Mutating an antibody Fv against a Komagataeibacter europaeus plasmid protein

The starting design is an antibody Fv that sits with its CDR-H3 loop against a hydrophobic patch on the target, a protein sequence from the Acetobacter europaeus plasmid pAEU601. All structures and binding effects here are model predictions, so none should be taken as an experimental finding.

Target: MTDRDFTITELAKQLDVSIPTVSRLLNQKADVSPEMAVRLEKVLHRSAESWMAMQASYSLEKARERLGVMKQVPA

Starting Fv: VH: QVQLKESGPGLVQPSQTLSLTCTVSGFSLTSYGVNWVRQATGRGLEWMGGVMFNGNTFYNSALKSRLTITRDTSKSQVFLKMHSLQSEDTATYYCARAGFFFTLGIFAMDAWGQGTTVTVSS VL: DIQMTQSPASLSASLGETVTIECRASEDIQNDLAWYQQKPGKSPQLLIYNADNLETGVPSRFSGSGSGTQYSLKINSLQSEDVASYFCQHDFQFPYTFGGGTKLELK

Predicted starting complex, target first:
């Protein structure tokens, strides 16, 4: 595994977005949008579909917490 | 050098709560996630859940109702609590490092602890 | 949840042989698959990430391949130190799941 660290500045440059945009993602102030998922795929070599699936899992968990419900699991 | 080490009780009774600590060094919990994985004797590996670099937690659906993962980034520790232990929870418990945003999208668990054996005796 | 089916469950082979272990996902995991080696009495160790990338320090006789739902681990010229259990695992989405494992033994 290659030891590579992107700084926030470098990641923003590679993603072609502003530094505040990256900061909001890393600090949970913004969701991964489909456009961002495609940008992440290009830069980080992980599919947009994977980024969206993980975001959806997080967003659904947060929605269930706000509504006070548990995930329904088939028997 | 990257290291993870699990610690906790080796023997617990049914219905009790398991508490494990993963102490890490050589990396920051704000840069890497940590997963918990267990292995019953003679059985396969089971991903239990994890905490990501940003503190978000995710759980195996079969365990979610009784499992809580937390961390203290200033102490480089990740904690596992699991309620209502049964004999089938007897296993070796591992913590393992995983990446996310800053690891080039490499989420695989590239460093593992030695494991700690937990026996649930009736 | 994505289920991982691994075959065979056990495998015996001679030194110098080429062996292949198969892993099938219940859904397309888009190459988000890792292979782990667990030697007797030891913790698992990462061999391959993202389906076909060798982890640092892993011998080149190991290789991964596949796409979609079908993946393989191949060991060329089997060595005695390759006696281990091997597990595939997807990291496409939560929850992560492992295959059932393949125990590799020498004949």
């Amino acid at each position: 595994m290659t030891d590579r660290d992107f700084t926030i500045t470098e990641l923003a440059k590679q993603l072609d977005v502003s530094i505040p945009t990256v900061s909001r993602l890393l600090n949970q102030k913004a969701d991964v949008s489909p456009e961002m998922a495609v940008r992440l795929e290009k830069v980080l070599h992980r599919s947009a579909e994977s980024w969206m699936a993980m975001q959806a899992s997080y967003s659904l968990e947060k929605a269930r917490e706000r509504l006070g419900v548990m995930k329904q699991v088939p028997a | 050098q990257v290291q993870l080490k699990e610690s906790g009780p080796g023997l617990v009774q049914p219905s009790q709560t398991l508490s494990l600590t993963c102490t890490v060094s050589g990396f920051s919990l704000t840069s890497y996630g940590v997963n918990w994985v267990r292995q019953a004797t003679g059985r396969g590996l089971e991903w239990m859940g994890g905490v990501m670099f940003n503190g978000n937690t995710f759980y195996n659906s079969a365990l979610k109702s009784r499992l809580t993962i937390t961390r203290d980034t200033s102490k480089s520790q990740v904690f596992l609590k699991m309620h209502s232990l049964q004999s089938e929870d007897t296993a070796t418990y591992y913590c393992a490092r995983a990446g996310f945003f800053f690891t080039l999208g490499i989420f695989a668990m590239d460093a593992w602890g030695q494991g700690t054996t937990v026996t649930v005796s009736s | 949840d994505i289920q991982m089916t691994q075959s065979p469950a056990s495998l015996s082979a001679s030194l110098g042989e080429t062996v292949t272990i198969e892993c099938r996902a219940s859904e397309d995991i888009q190459n988000d698959l890792a292979w782990y080696q667990q030697k007797p009495g030891k913790s698992p160790q990462l061999l391959i990430y993202n389906a076909d990338n060798l982890e640092t320090g892993v011998p080149s006789r190991f290789s991964g391949s596949g796409s979609g739902t079908q993946y393989s681990l191949k060991i060329n010229s089997l060595q005695s130190e390759d006696v281990a259990s091997y597990f595939c695992q997807h990291d496409f989405q939560f929850p992560y799941t492992f295959g059932g494992g393949t125990k590799l033994e020498l004949k």

H: and L: mark the heavy and light chains, and unprefixed residues belong to the target. Numbering runs sequentially along each chain. CDR-H3 covers Leu11, Leu26, Leu40, Trp51 and Met54, CDR-H2 reaches Gln28 and Tyr58, and the light chain meets Arg46 and the helix after it. The parent sequence always means the best design so far.

The first variant is H:F101Y/H:G105L, both in CDR-H3. H:Phe101 packs on Leu26, Leu40 and Trp51, while H:Gly105 makes a backbone hydrogen bond to Arg46. When the pair is introduced, predicted binding weakens. No reliable pose emerges. A hydroxyl among leucines could be costly, as could bulk at the glycine, but the effects can't be separated.

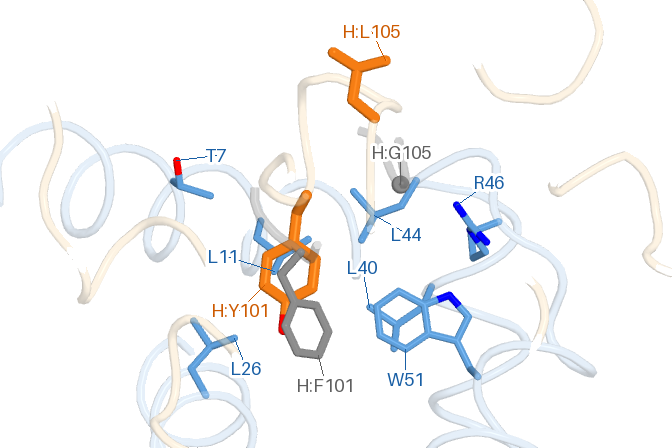
H:F101Y/H:G105L near Leu26, Leu40, Arg46 and Trp51, with old side chains gray, new ones orange and target residues blue. These views use one predicted model apiece and draw its polar contacts as dashes; only those that persist from model to model count as bonds in the text.

In L:D32G/L:F92V, the old aspartate forms a salt bridge with Arg46, and the old phenylalanine lies against Glu49 and Ser50, hydrogen bonding to the latter through backbone. What follows for predicted binding is impairment. The placement is uncertain, though losing the charge or the broad ring could explain the drop.

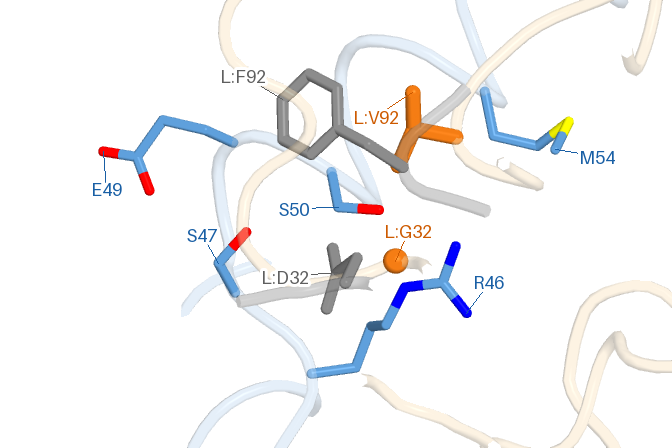
L:D32G/L:F92V beside Arg46, Glu49 and Ser50.

H:F107G removes a CDR-H3 ring that touches Arg46, Trp51 and Met54. Against the parent sequence, it is predicted to leave a poorer binder. The model can't settle on a pose, and I would infer that this central position needs a side chain to fill it.

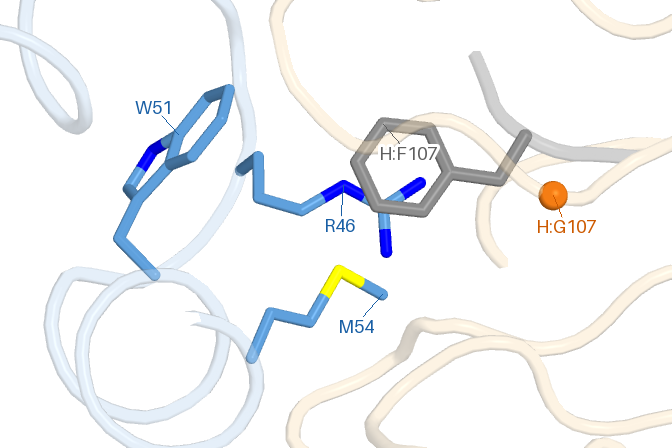
H:F107G with Arg46, Trp51 and Met54.

H:G105I/L:T56L replaces the glycine bonded to Arg46 and a CDR-L2 threonine that only grazes Met1. The variant gives a predicted affinity loss, with no dependable pose. Both large replacements for H:Gly105 have now fared badly, suggesting a tight spot, although each came with a second mutation.

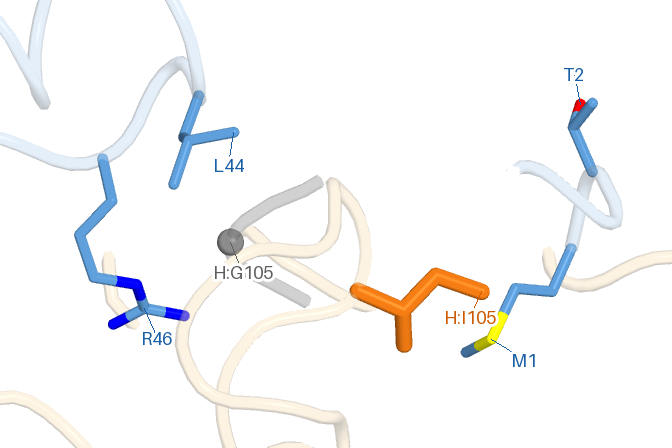
H:G105I near Leu44 and Arg46, with the variant overlaid on the earlier design's pose.

H:F107E puts an acid in place of the ring on Arg46, Trp51 and Met54. In terms of binding, this presumably makes the Fv inferior to the parent sequence. Its contacts can't be assigned. Despite the nearby arginine, a carboxylate probably suits the tryptophan and methionine poorly.

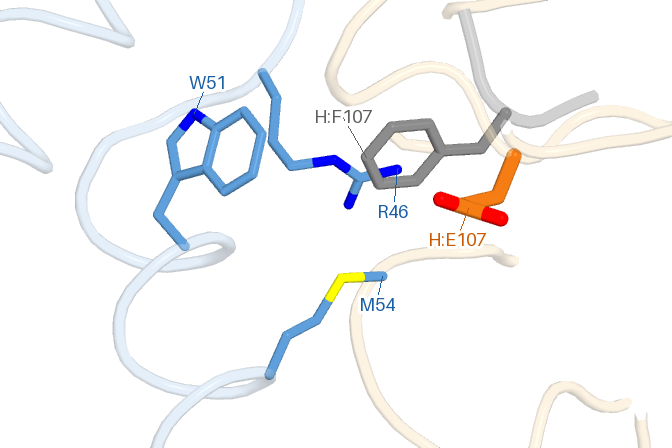
H:F107E alongside Arg46, Trp51 and Met54.

L:F92L swaps the CDR-L3 ring over Glu49 and Ser50 for an aliphatic side chain. With it in place, modelled binding is weakened and the docking is uncertain. Hydrophobicity alone seems insufficient, perhaps because a flat ring covers the start of this helix better than leucine or valine.

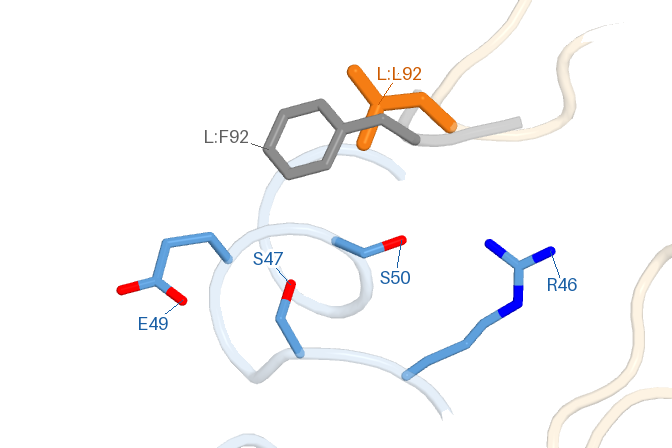
L:F92L next to Glu49 and Ser50.

L:D32N/L:D91T neutralizes the aspartates that form salt bridges with Arg46, of which L:Asp91 also makes a backbone hydrogen bond to it. The predicted result is severe impairment. There is no trustworthy pose, but the likely cause is an arginine left without its countercharges. Each aspartate's share is unknown.

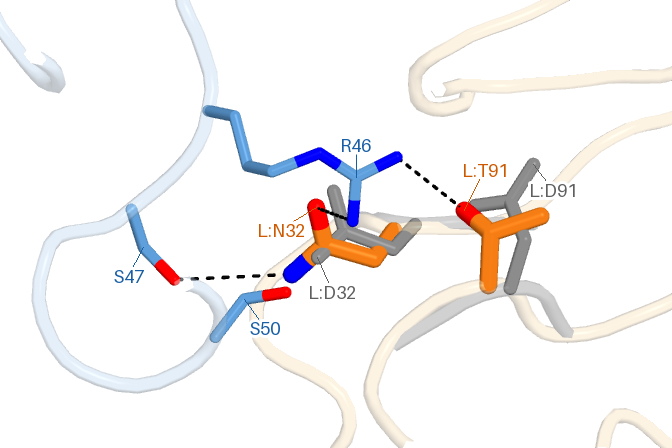
L:D32N/L:D91T around Arg46, Ser47 and Ser50.

H:F53S/H:F107D replaces a CDR-H2 ring on Leu26 and the ring on Arg46, Trp51 and Met54. Compared with the parent sequence, the Fv is expected to be a poorer binder. It finds no convincing placement. That fits the glutamate result at H:107, though losing H:Phe53 may contribute.

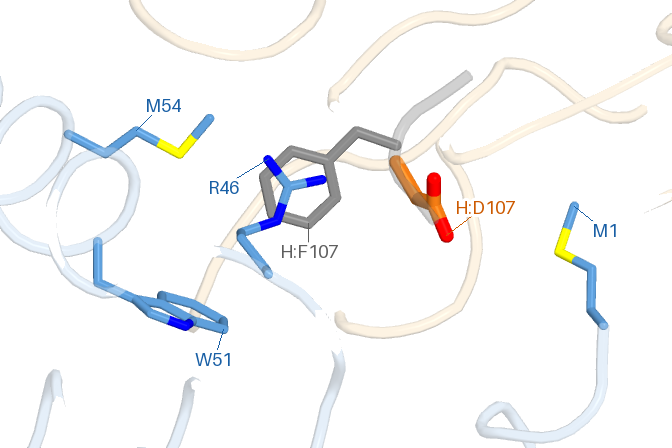
H:F107D among Arg46, Trp51 and Met54.

In H:F101W/L:Q30H, the old phenylalanine contacts Leu26, Leu40 and Trp51, and the old CDR-L1 glutamine contacts Ser47 and Glu49. This variant brings a predicted affinity gain and becomes the parent sequence. H:Trp101 packs on Val32, Leu40 and Trp51, while L:His30 keeps the glutamine's partners. The larger indole plausibly fills the hydrophobic patch better, but neither mutation is tested alone.

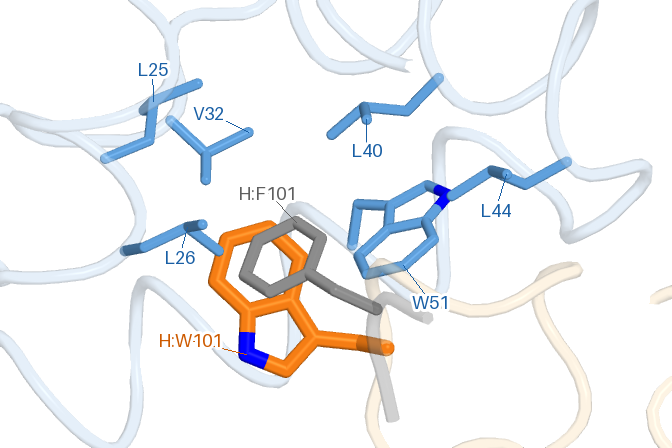
H:F101W with Leu26, Val32, Leu40 and Trp51.

H:N54Q lengthens a CDR-H2 amide that, in the current parent sequence, only brushes Gln28. The Fv presumably becomes a superior binder, and the mutation is carried forward. H:Gln54 now packs against Gln28, so the extra methylene probably supplies the reach while keeping the position polar.

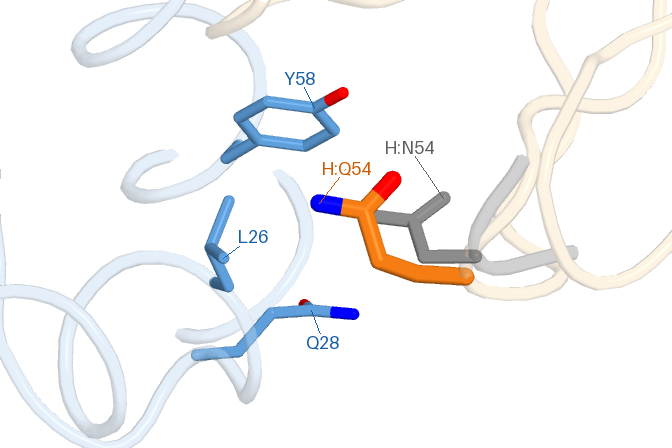
H:N54Q near Gln28 and Tyr58.

H:L104D/H:F107M changes a CDR-H3 leucine resting on Arg4 and Phe6, along with the ring on Arg46, Trp51 and Met54. When both are introduced, predicted binding improves greatly, making this the new parent sequence. The pose shifts. H:Asp104 forms a backbone-to-backbone hydrogen bond with His45, and H:Met107 packs on Arg46 and Met54. H:Phe100 picks up Trp51, H:Trp101 reaches Leu11, and H:Ile106 meets His45. Meanwhile L:Asp32 stops packing on Arg46 but keeps its salt bridge, and L:Glu55 loses one with Arg4.

Unlike glycine or the acids, methionine retains hydrophobic bulk, and its flexibility may let the loop reseat. Credit belongs to the pair, and a backbone bond doesn't show that aspartate's charge matters.

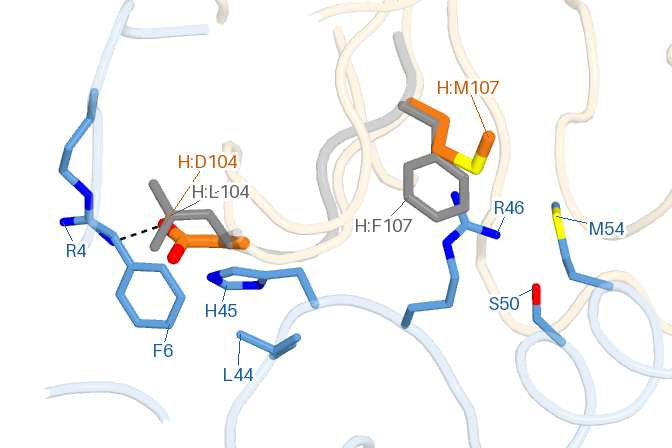
H:L104D/H:F107M with Arg4, Phe6, His45, Arg46 and Met54.

H:W101Y/H:A108V alters the tryptophan now spanning Leu11, Leu25, Leu26, Leu40 and Trp51, plus an alanine with no stable target contact. The modelled consequence is heavy impairment. H:Tyr101 retains only Leu26, and H:Val108 skims Arg4. New contacts appear with Arg4, Asp5 and Leu11, but the loop's backbone bonds to His45 and Arg46 go, as does H:Phe58 on Tyr58. Tyrosine seems a poor fit for this nonpolar patch, consistent with the first variant, though the valine may also disturb the loop.

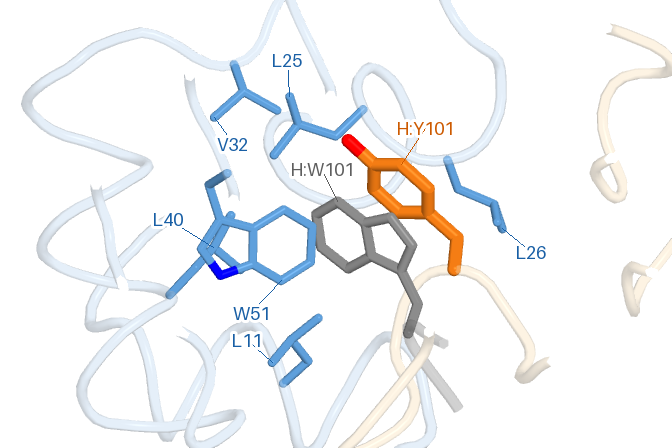
H:W101Y amid Leu11, Leu25, Leu26, Leu40 and Trp51.

H:N56S/L:Y49W changes a CDR-H2 asparagine that hydrogen bonds to Gln28 and packs on Tyr58, and a framework tyrosine without lasting target contact. Binding is predicted to be essentially unchanged, so the parent sequence stays. H:Ser56 preserves both interactions, suggesting that either small polar residue can serve. L:Trp49 adds packing on His45 with no net benefit to the pair.

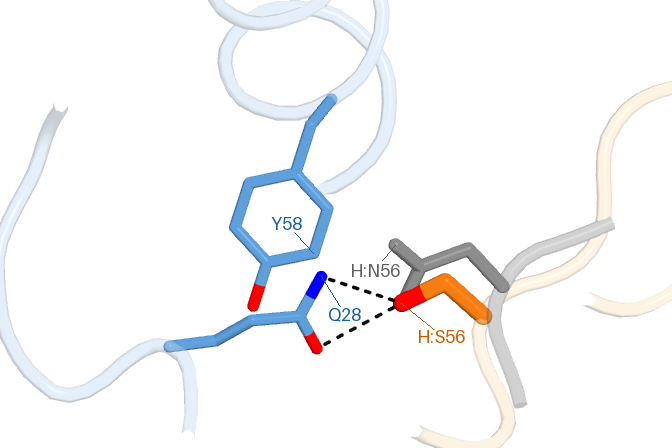
H:N56S beside Gln28 and Tyr58.

H:D110V/L:D32E replaces a CDR-H3 aspartate with no steady hold on the target and lengthens the CDR-L1 acid paired with Arg46. The variant shows a predicted affinity loss. H:Val110 makes no steady contact either. L:Glu32 keeps the salt bridge, packs on Arg46 and Ser50, and hydrogen bonds to Ser47. However, the pose moves: H:Trp101 gains Met54 but loses Leu11 and Leu25, and H:Phe100 leaves Trp51, despite other gains at Gln28 and Leu40. The longer acid may displace the Fv, or the valine may reshape the base of CDR-H3.

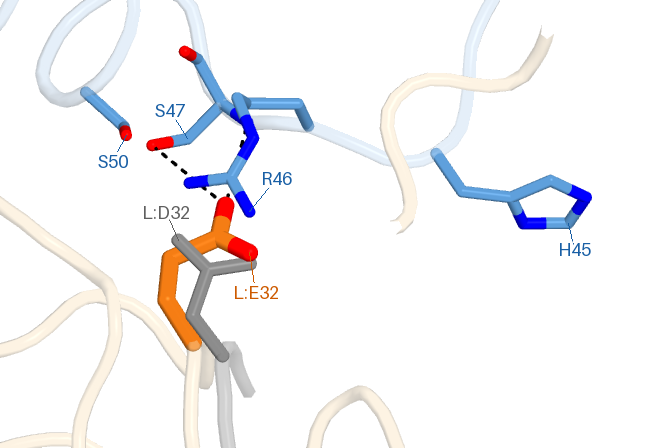
L:D32E with Arg46, Ser47 and Ser50.

H:D104P/H:M107W replaces the aspartate bonded to His45 and the methionine on Arg46 and Met54. The Fv is presumably far inferior to the parent sequence as a binder. H:Pro104 has no stable contact, while H:Trp107 touches Arg46, Trp51 and Met54, as phenylalanine did. H:Phe102 gains Leu11 and L:Asp32 packs on Arg46 again, but H:Phe100 loses Trp51, H:Trp101 loses Leu11 and H:Ile106 loses His45. Proline lacks a backbone NH and tryptophan is bulky, so either could undo the loop's seating.

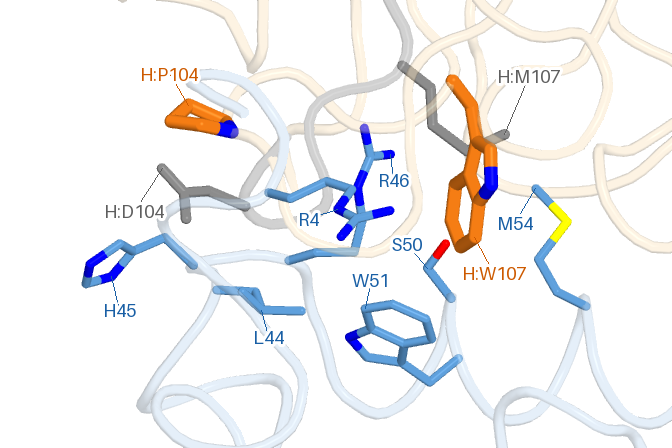
H:D104P/H:M107W near His45, Arg46, Trp51 and Met54.

The best design overall carries H:N54Q/H:F101W/H:L104D/H:F107M/L:Q30H. It has a confidently modelled interface and is predicted to bind far better than the start.

Final Fv: VH: QVQLKESGPGLVQPSQTLSLTCTVSGFSLTSYGVNWVRQATGRGLEWMGGVMFQGNTFYNSALKSRLTITRDTSKSQVFLKMHSLQSEDTATYYCARAGFWFTDGIMAMDAWGQGTTVTVSS VL: DIQMTQSPASLSASLGETVTIECRASEDIHNDLAWYQQKPGKSPQLLIYNADNLETGVPSRFSGSGSGTQYSLKINSLQSEDVASYFCQHDFQFPYTFGGGTKLELK

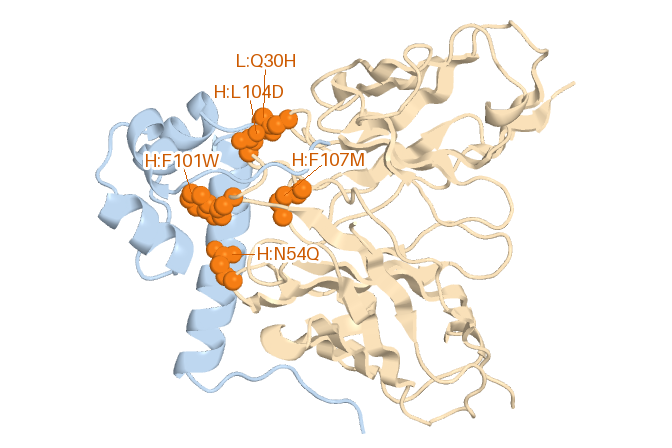
The whole final complex, with the target pale blue, the binder pale orange and side chains that differ from the start as orange spheres.

For this target, the predictions favor a large, mostly nonpolar ring at H:101, where tryptophan covers the leucine patch and Trp51, flanked by H:Phe100 and H:Phe102. They favor a flexible hydrophobe at H:107, with methionine and H:Asp104 supported as a pair, and a loop whose backbone can bond to His45 and Arg46, with glycine at H:105. Arg46 appears to want the aspartates at L:32 and L:91. At the edges, the models prefer phenylalanine at L:92, glutamine at H:54 and a small polar residue at H:56.

They argue against glycine or acids at H:107, aliphatic replacements at L:92 and neutralizing the partners of Arg46. Tyrosine at H:101, bulk at H:105, proline at H:104, tryptophan at H:107 and glutamate at L:32 also look risky, though each appears only in a double mutant.